# Mutating a minibinder against a bacterial nucleoid occlusion protein

The surface this binder covered was a largely hydrophobic patch of strands and loops, bordered by helices carrying charged and aromatic side chains. It belongs to a nucleoid occlusion protein from Alphaproteobacteria.

Target sequence: MSKSSSRAASAHTLTERPVASLKPAARNARTHSRKQIRQIAASIERFGFVNPVLVSDAGEIVAGHGRVEAARHLGLERVPTLTLSHLSAADLRAYVLADNKLALNAG

Starting 70-residue minibinder: SREITVEDLKREFERALREFGPIARDLFLFFLSLAEDLKKGEISSEEIRRGLRQTDEYYRKNLERIRAAQ

Folding the sequences together gives this model.
């Protein structure tokens, strides 16, 4: 089997992806103000793009929309990503609801 | 090597949250994805360990920059 685990960015791996290949989630992409995007872009310029974007197998952004928008504004070609295996809409909704409470529920 | 359980993944997430701070909230989806594949029998413990090690090494190498950026 010459097509071992390396033939594509498989689930659960950290890889660089072209920014142009990343798509907003069709369901509900969180919007950011232009001020927020400028702040994110300034952070990227100062510190680099270090916090990976979470993406589906198809390249849909699951988390990190503002970072991707800032990366596009800066003209970055590639960004680090973590590819998730398939997650149901229910799982993604649970993440959104838990996001503000994650630190309190980590115990 | 021992088999990884869903409880092991929960502990790994909790450790990541304590060590890496707010960035680890994004990792919840990564750990959830691993747990779902584990429940479905679609990933081995060896594959999970590899993914956890790679991710941990990435965040550790970049920890100061990530914290400064948040």

All structures and binding outcomes here were computed, not measured. Each trial mutated the template, meaning the best design up to that point.

## Trial 1: Gln54 to Met

Binder Gln54, in helix 3, packed on target Leu14 and hydrogen-bonded to its backbone. The variant showed a large loss in predicted affinity and was dropped. It could not be placed reliably on the target. Methionine lacks glutamine's amide, so the missing hydrogen bond may have mattered.

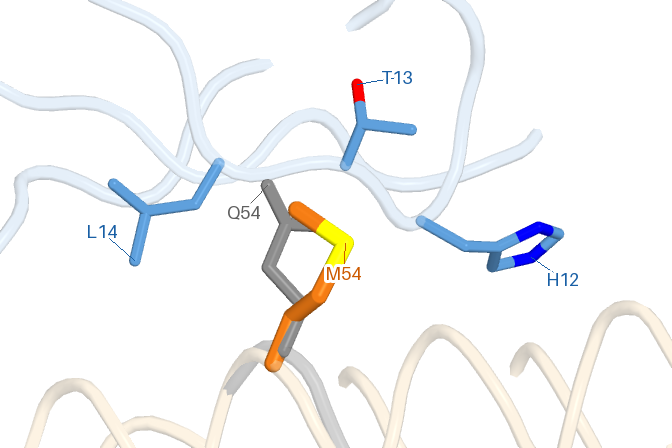
Gln54 to Met near target His12, Thr13 and Leu14, with the old side chain gray, the new one orange and target residues blue. These views use one predicted model apiece and draw its polar contacts as dashes; a bond that most other predictions lack is treated as absent in the text.

## Trial 2: Arg65 to Phe

Binder Arg65, further along helix 3, hydrogen-bonded to the backbone of target Phe47 and rested on Val50. As modeled, the mutation appeared to impair binding, and the template stayed. The pose was uncertain, but a phenyl ring cannot replace arginine as a donor to a backbone carbonyl.

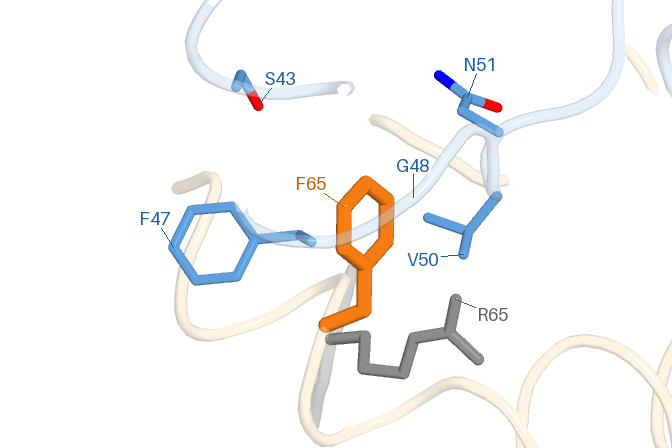
Arg65 to Phe near target Phe47, Gly48 and Val50.

## Trial 3: Gln54 to Arg, Ala69 to Glu

Binder Gln54 held target Leu14, while Ala69 only grazed target Ser43 and Phe47. With both mutations in place, the binder was expected to bind far worse, so neither was kept. No dependable pose emerged to show which was responsible.

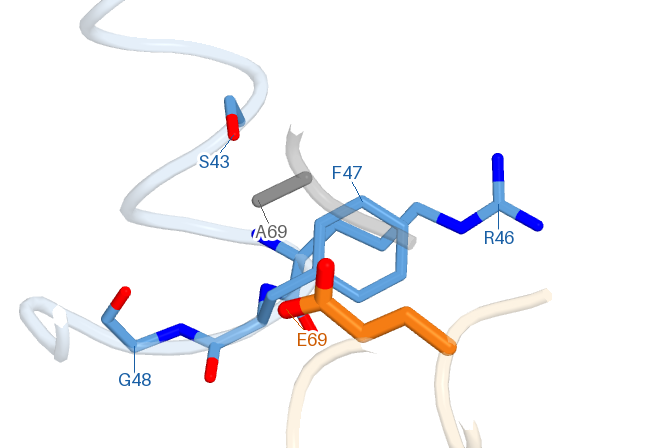
Ala69 to Glu near target Ser43, Arg46 and Phe47.

## Trial 4: Phe30 to Ile, Ala68 to Met

Binder Phe30, in helix 2, lay against target His12, Leu82 and Leu84, and binder Ala68 touched target Phe47. The predicted interaction was greatly weakened, and the pair was discarded. Again the pose was unresolved. Isoleucine may have underfilled the ring's space, or methionine may have crowded the helix end.

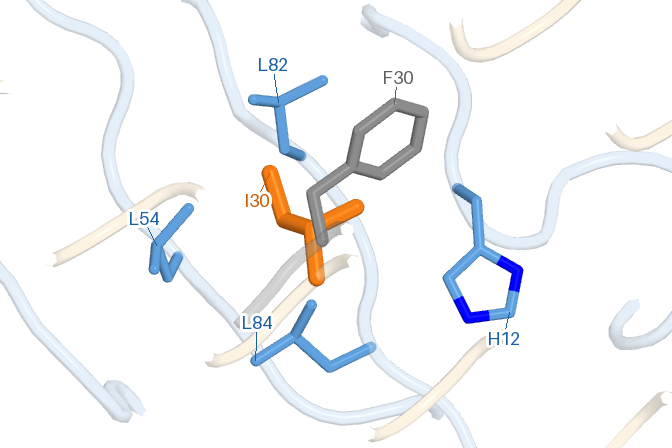
Phe30 to Ile near target His12, Leu82 and Leu84.

## Trial 5: Glu36 to Lys, Lys40 to Arg

In helix 2, binder Glu36 sat near the like-charged target Asp91, and binder Lys40 had no steady partner. Predicted affinity rose, making this the template. Lys36 formed a salt bridge with target Asp91, while Arg40 brushed target His86. Turning repulsion into attraction is the likeliest explanation, although the mutations came together.

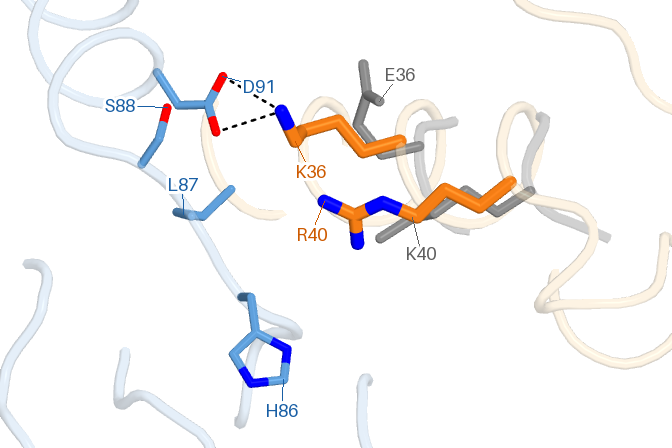
Glu36 to Lys and Lys40 to Arg near target His86 and Asp91.

## Trial 6: Asp37 to Ser

Binder Asp37 hydrogen-bonded to target His12 and Ser85. The mutation appeared to enhance modeled binding and was carried forward. Ser37 kept only the Ser85 bond, but binder Arg40 gained one to target His86. Removing the nearby carboxylate may have freed the arginine to face the target.

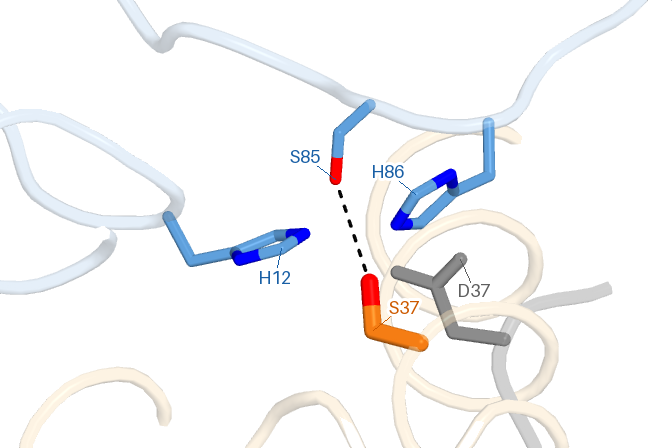
Asp37 to Ser near target His12, Ser85 and His86.

## Trial 7: Arg40 to Lys

Binder Arg40 packed on target His86 and hydrogen-bonded to it. With lysine there, the binder was expected to bind about equally well, and the template kept arginine. Lys40 retained the packing without the bond, suggesting that this bond contributed little.

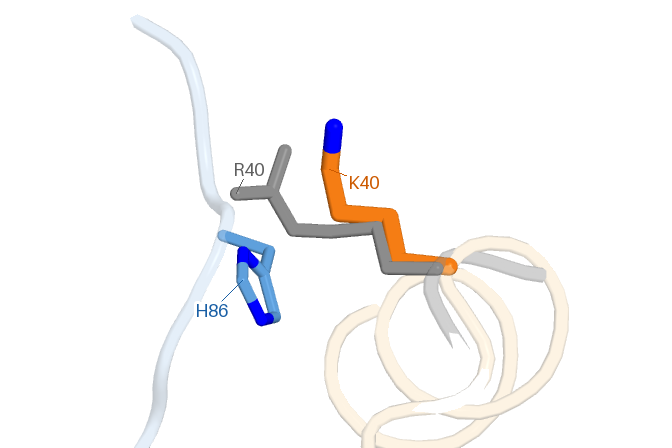
Arg40 to Lys beside target His86.

## Trial 8: Gly51 to Arg, Asn62 to Ala

In helix 3, binder Gly51 skimmed target His12, and binder Asn62 had only marginal contact with target Val50. The predicted interaction was strengthened, and both mutations joined the template. Arg51 packed on target Thr13 and Ala62 on target Val50. The pose shifted, giving up several contacts with target His12 and gaining others around Phe47, Phe49 and Val50. Alanine may suit that nonpolar patch, and either mutation could have stabilized the helix.

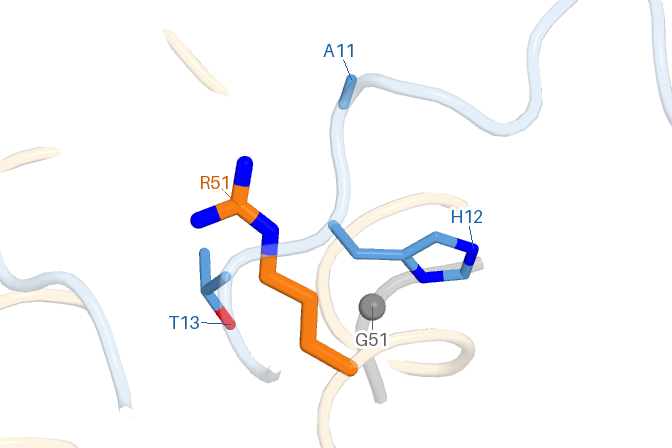
Gly51 to Arg near target Ala11, His12 and Thr13.

## Trial 9: Ser33 to Glu

Binder Ser33, in helix 2, nestled against target Leu84 and Leu87 and bonded to the Ser85 backbone. Predicted affinity fell steeply, so serine stayed. Glu33 added a bond to the target His86 backbone, but binder Phe30 lost target Leu84, and binder Lys36 and Arg40 lost contacts with His86. The larger, charged side chain probably disturbed a snug fit.

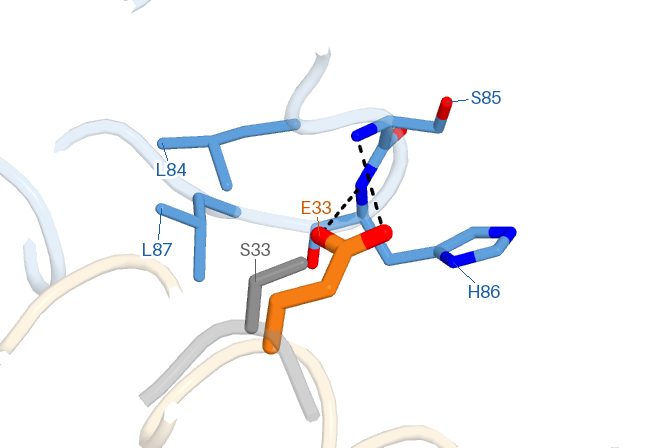
Ser33 to Glu near target Leu84, Ser85, His86 and Leu87.

## Trial 10: Glu42 to Arg, Arg65 to Gln

Binder Glu42, in a loop, hydrogen-bonded to target His86, and binder Arg65 to the backbones of target Phe47 and Phe49. In the model, the pair appeared to impair binding severely and was rejected. Arg42 hardly reached target His86, Gln65 kept only the Phe47 bond, and binder Gln54 left target Leu14. Losses at separate sites may have added up.

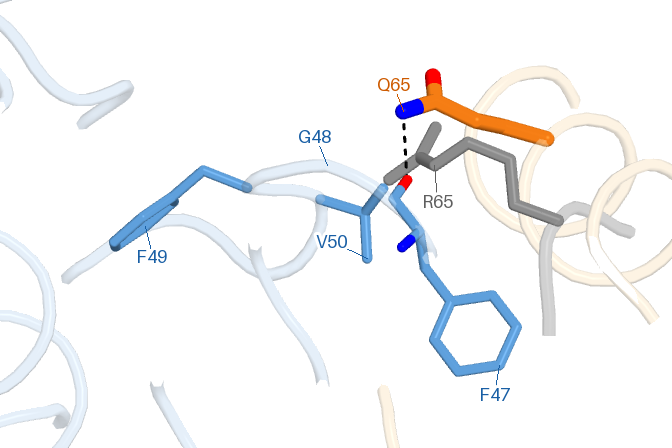
Arg65 to Gln near target Phe47, Phe49 and Val50.

## Trial 11: Phe28 to Glu, Thr55 to Val

Binder Phe28, in helix 2, packed on target Tyr95, while binder Thr55, in helix 3, scarcely met target Leu82. With both replaced, the binder was expected to bind better and became the template. Val55 packed on target Leu82, and Glu28 only grazed target Asn100. Binder Arg25 gained contacts with target Asn51, though binder Gln54 lost its bond to target Leu14. Swapping a hydroxyl for a methyl beside a leucine plausibly helped, but was never tested alone.

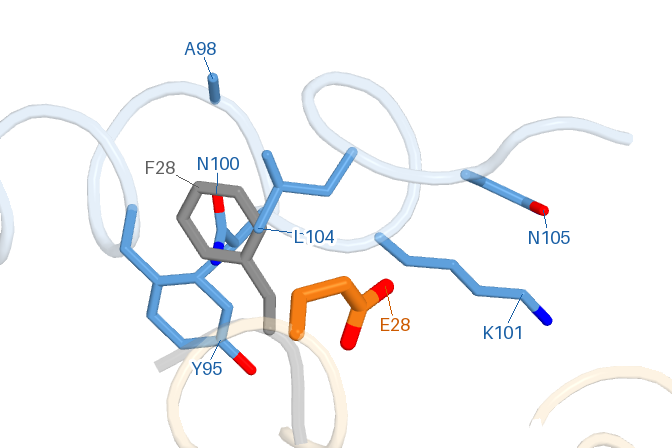
Phe28 to Glu near target Tyr95, Asn100 and Lys101.

## Trial 12: Arg40 to His, Glu42 to Lys

Binder Arg40 and Glu42 both hydrogen-bonded to target His86. The predicted interaction was weakened, leaving the template unchanged. His40 made no steady contact, and Lys42 merely packed on the target histidine. Losing both bonds may have cost more than losing one had in trial 7.

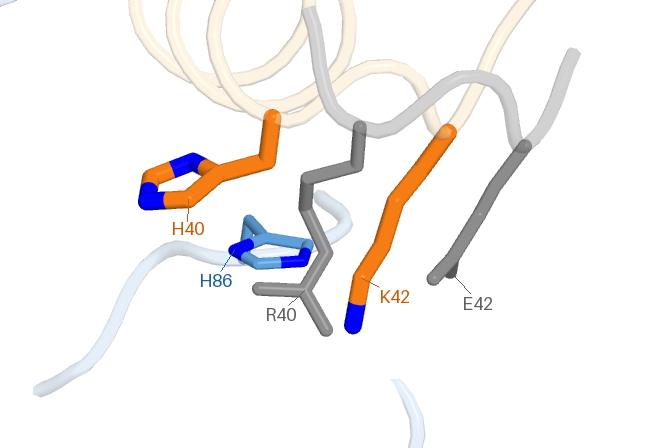
Arg40 to His and Glu42 to Lys beside target His86.

## Trial 13: Phe20 to Tyr

Binder Phe20, in helix 1, had no steady contact with the target. The variant gave a large loss in predicted affinity and was set aside. Tyr20 made no steady contact either, but binder Ile23 and Arg25 lost their backbone bonds to target Asn51. The added hydroxyl may have disturbed the binder's own packing and displaced that loop.

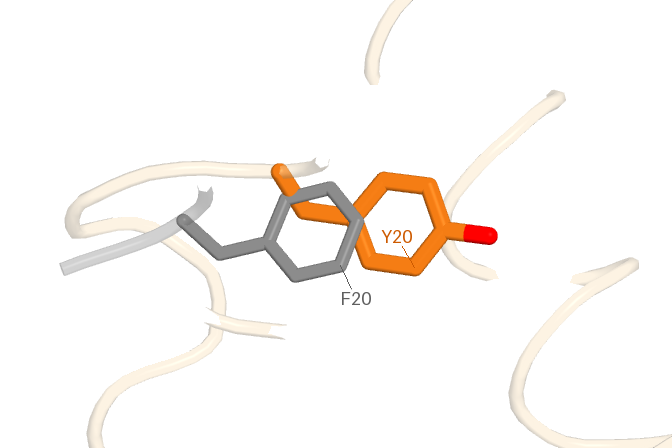
Phe20 to Tyr, with no target residue close enough to draw.

## Trial 14: Glu57 to Asp, Lys61 to Arg

Neither binder residue, both in helix 3, steadily touched the target. The mutations appeared to leave modeled binding essentially unaffected and were not adopted. Both replacements kept their charges and stayed off the interface, which probably explains the tolerance.

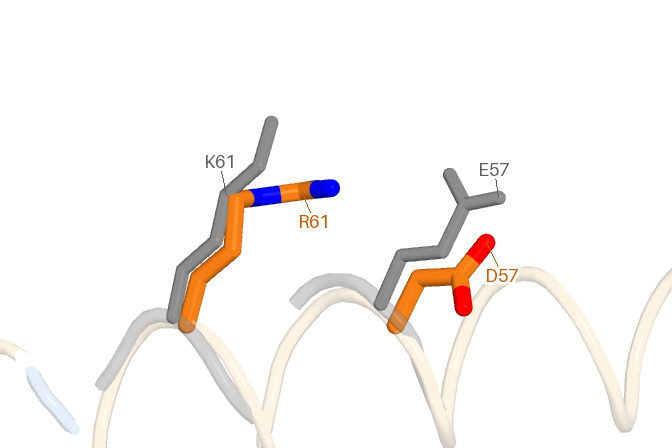
Glu57 to Asp and Lys61 to Arg, with no target residue close enough to draw.

## Trial 15: Glu28 to Phe, Lys36 to Glu

Binder Glu28 lightly touched target Asn100, while binder Lys36 packed on target His86 and paired with Asp91. With the starting residues restored, the binder was expected to bind worse, so the template stood. Phe28 regained target Tyr95, but Glu36 could not form the salt bridge. Together with trial 5, this suggested a preference for positive charge at binder position 36.

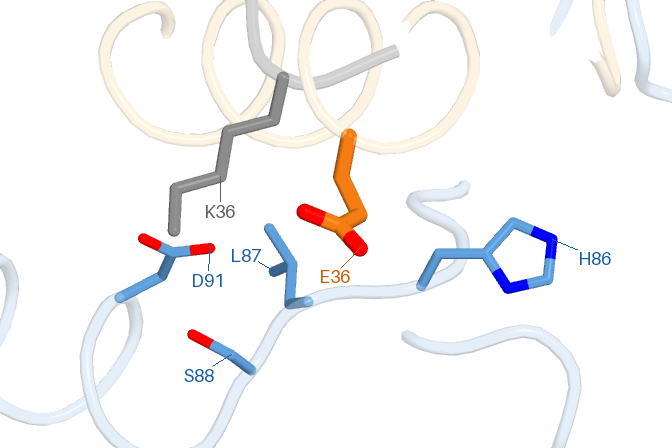
Lys36 to Glu near target His86 and Asp91.

## Trial 16: Asp26 to Ser, Tyr58 to Phe

Binder Asp26, in the loop before helix 2, formed a salt bridge with target Arg67 and a hydrogen bond with Tyr95. Binder Tyr58 packed on target Leu14, Val50, Pro52 and Pro80 and bonded to the Phe49 backbone. The predicted interaction was sharply weakened, and neither mutation was kept. Ser26 made only glancing contacts, while Phe58 preserved the packing without the bond. The lost polar anchors were the likely cause, though their shares are unknown.

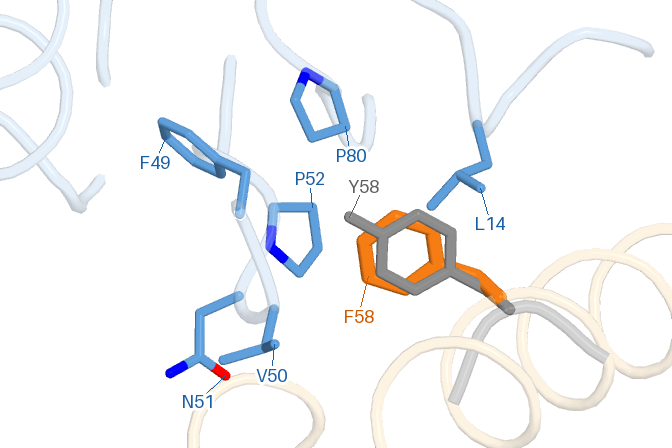
Tyr58 to Phe near target Leu14, Phe49, Val50, Pro52 and Pro80.

## Trial 17: Lys36 to Asn, Ile66 to Leu

Binder Lys36 paired with target Asp91, and binder Ile66, in helix 3, packed on target Phe47 and Val50. Predicted affinity dropped heavily, and the template was retained. Asn36 hydrogen-bonded to target Asp91 and the His86 backbone, while Leu66 kept isoleucine's partners. A neutral amide may be a poor substitute for the salt bridge, but the contacts do not explain why the loss exceeded that in trial 15.

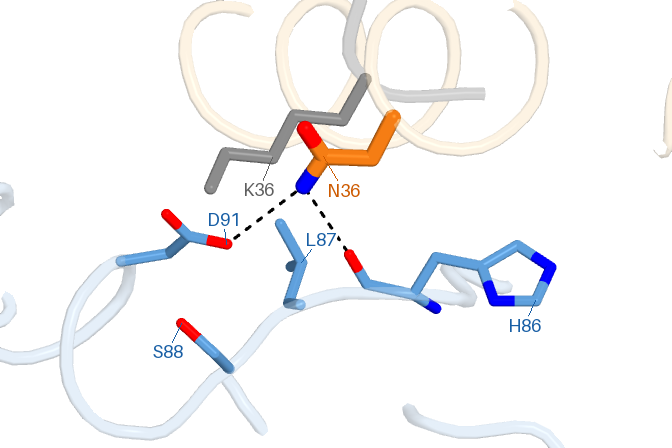
Lys36 to Asn near target His86 and Asp91.

## The resulting design

The best design came from trial 11, with a confidently modeled interface and far better predicted binding than the start. It carried Phe28 to Glu, Glu36 to Lys, Asp37 to Ser, Lys40 to Arg, Gly51 to Arg, Thr55 to Val and Asn62 to Ala.

Final sequence: SREITVEDLKREFERALREFGPIARDLELFFLSLAKSLKRGEISSEEIRRRLRQVDEYYRKALERIRAAQ

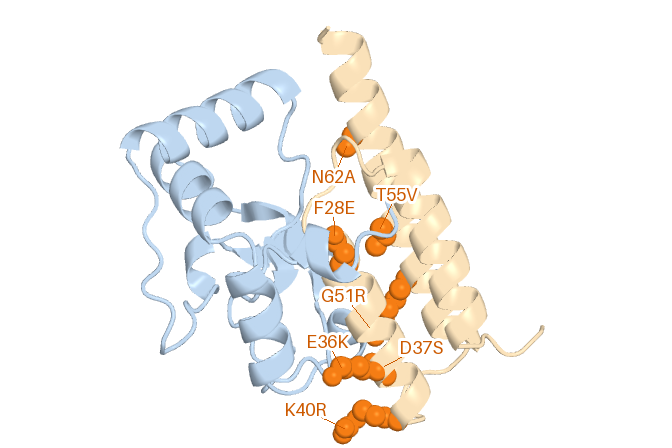
The final complex, with the target pale blue, the binder pale orange and the mutated side chains as orange spheres.

## What this target wants from a binder

The predictions favored nonpolar cover on two patches. Binder Leu29, Phe30, Leu32 and Val55 covered the one formed by target Leu54, Leu82, Leu84 and Leu87. Binder Ile23, Tyr58, Ala62 and Ile66 covered the one around target Phe47, Val50 and Pro52.

Around these, they favored a cation at binder position 36 facing target Asp91, an acid at 26 facing target Arg67, and small serines at 33 and 37 beside target Ser85. Target His86 was best met by Glu42 with arginine or lysine at 40. Binder Tyr58 and Arg65 supplied hydrogen bonds to the target backbone, and Gln54 against target Leu14 was best left alone. Several of these preferences rest on paired mutations and remain tentative.

The predictions argued against an acid facing target Asp91, a bulky charged residue at binder position 33, and stripping away polar anchors. They also disfavored tyrosine at binder position 20, a reminder that a residue outside the interface can still matter.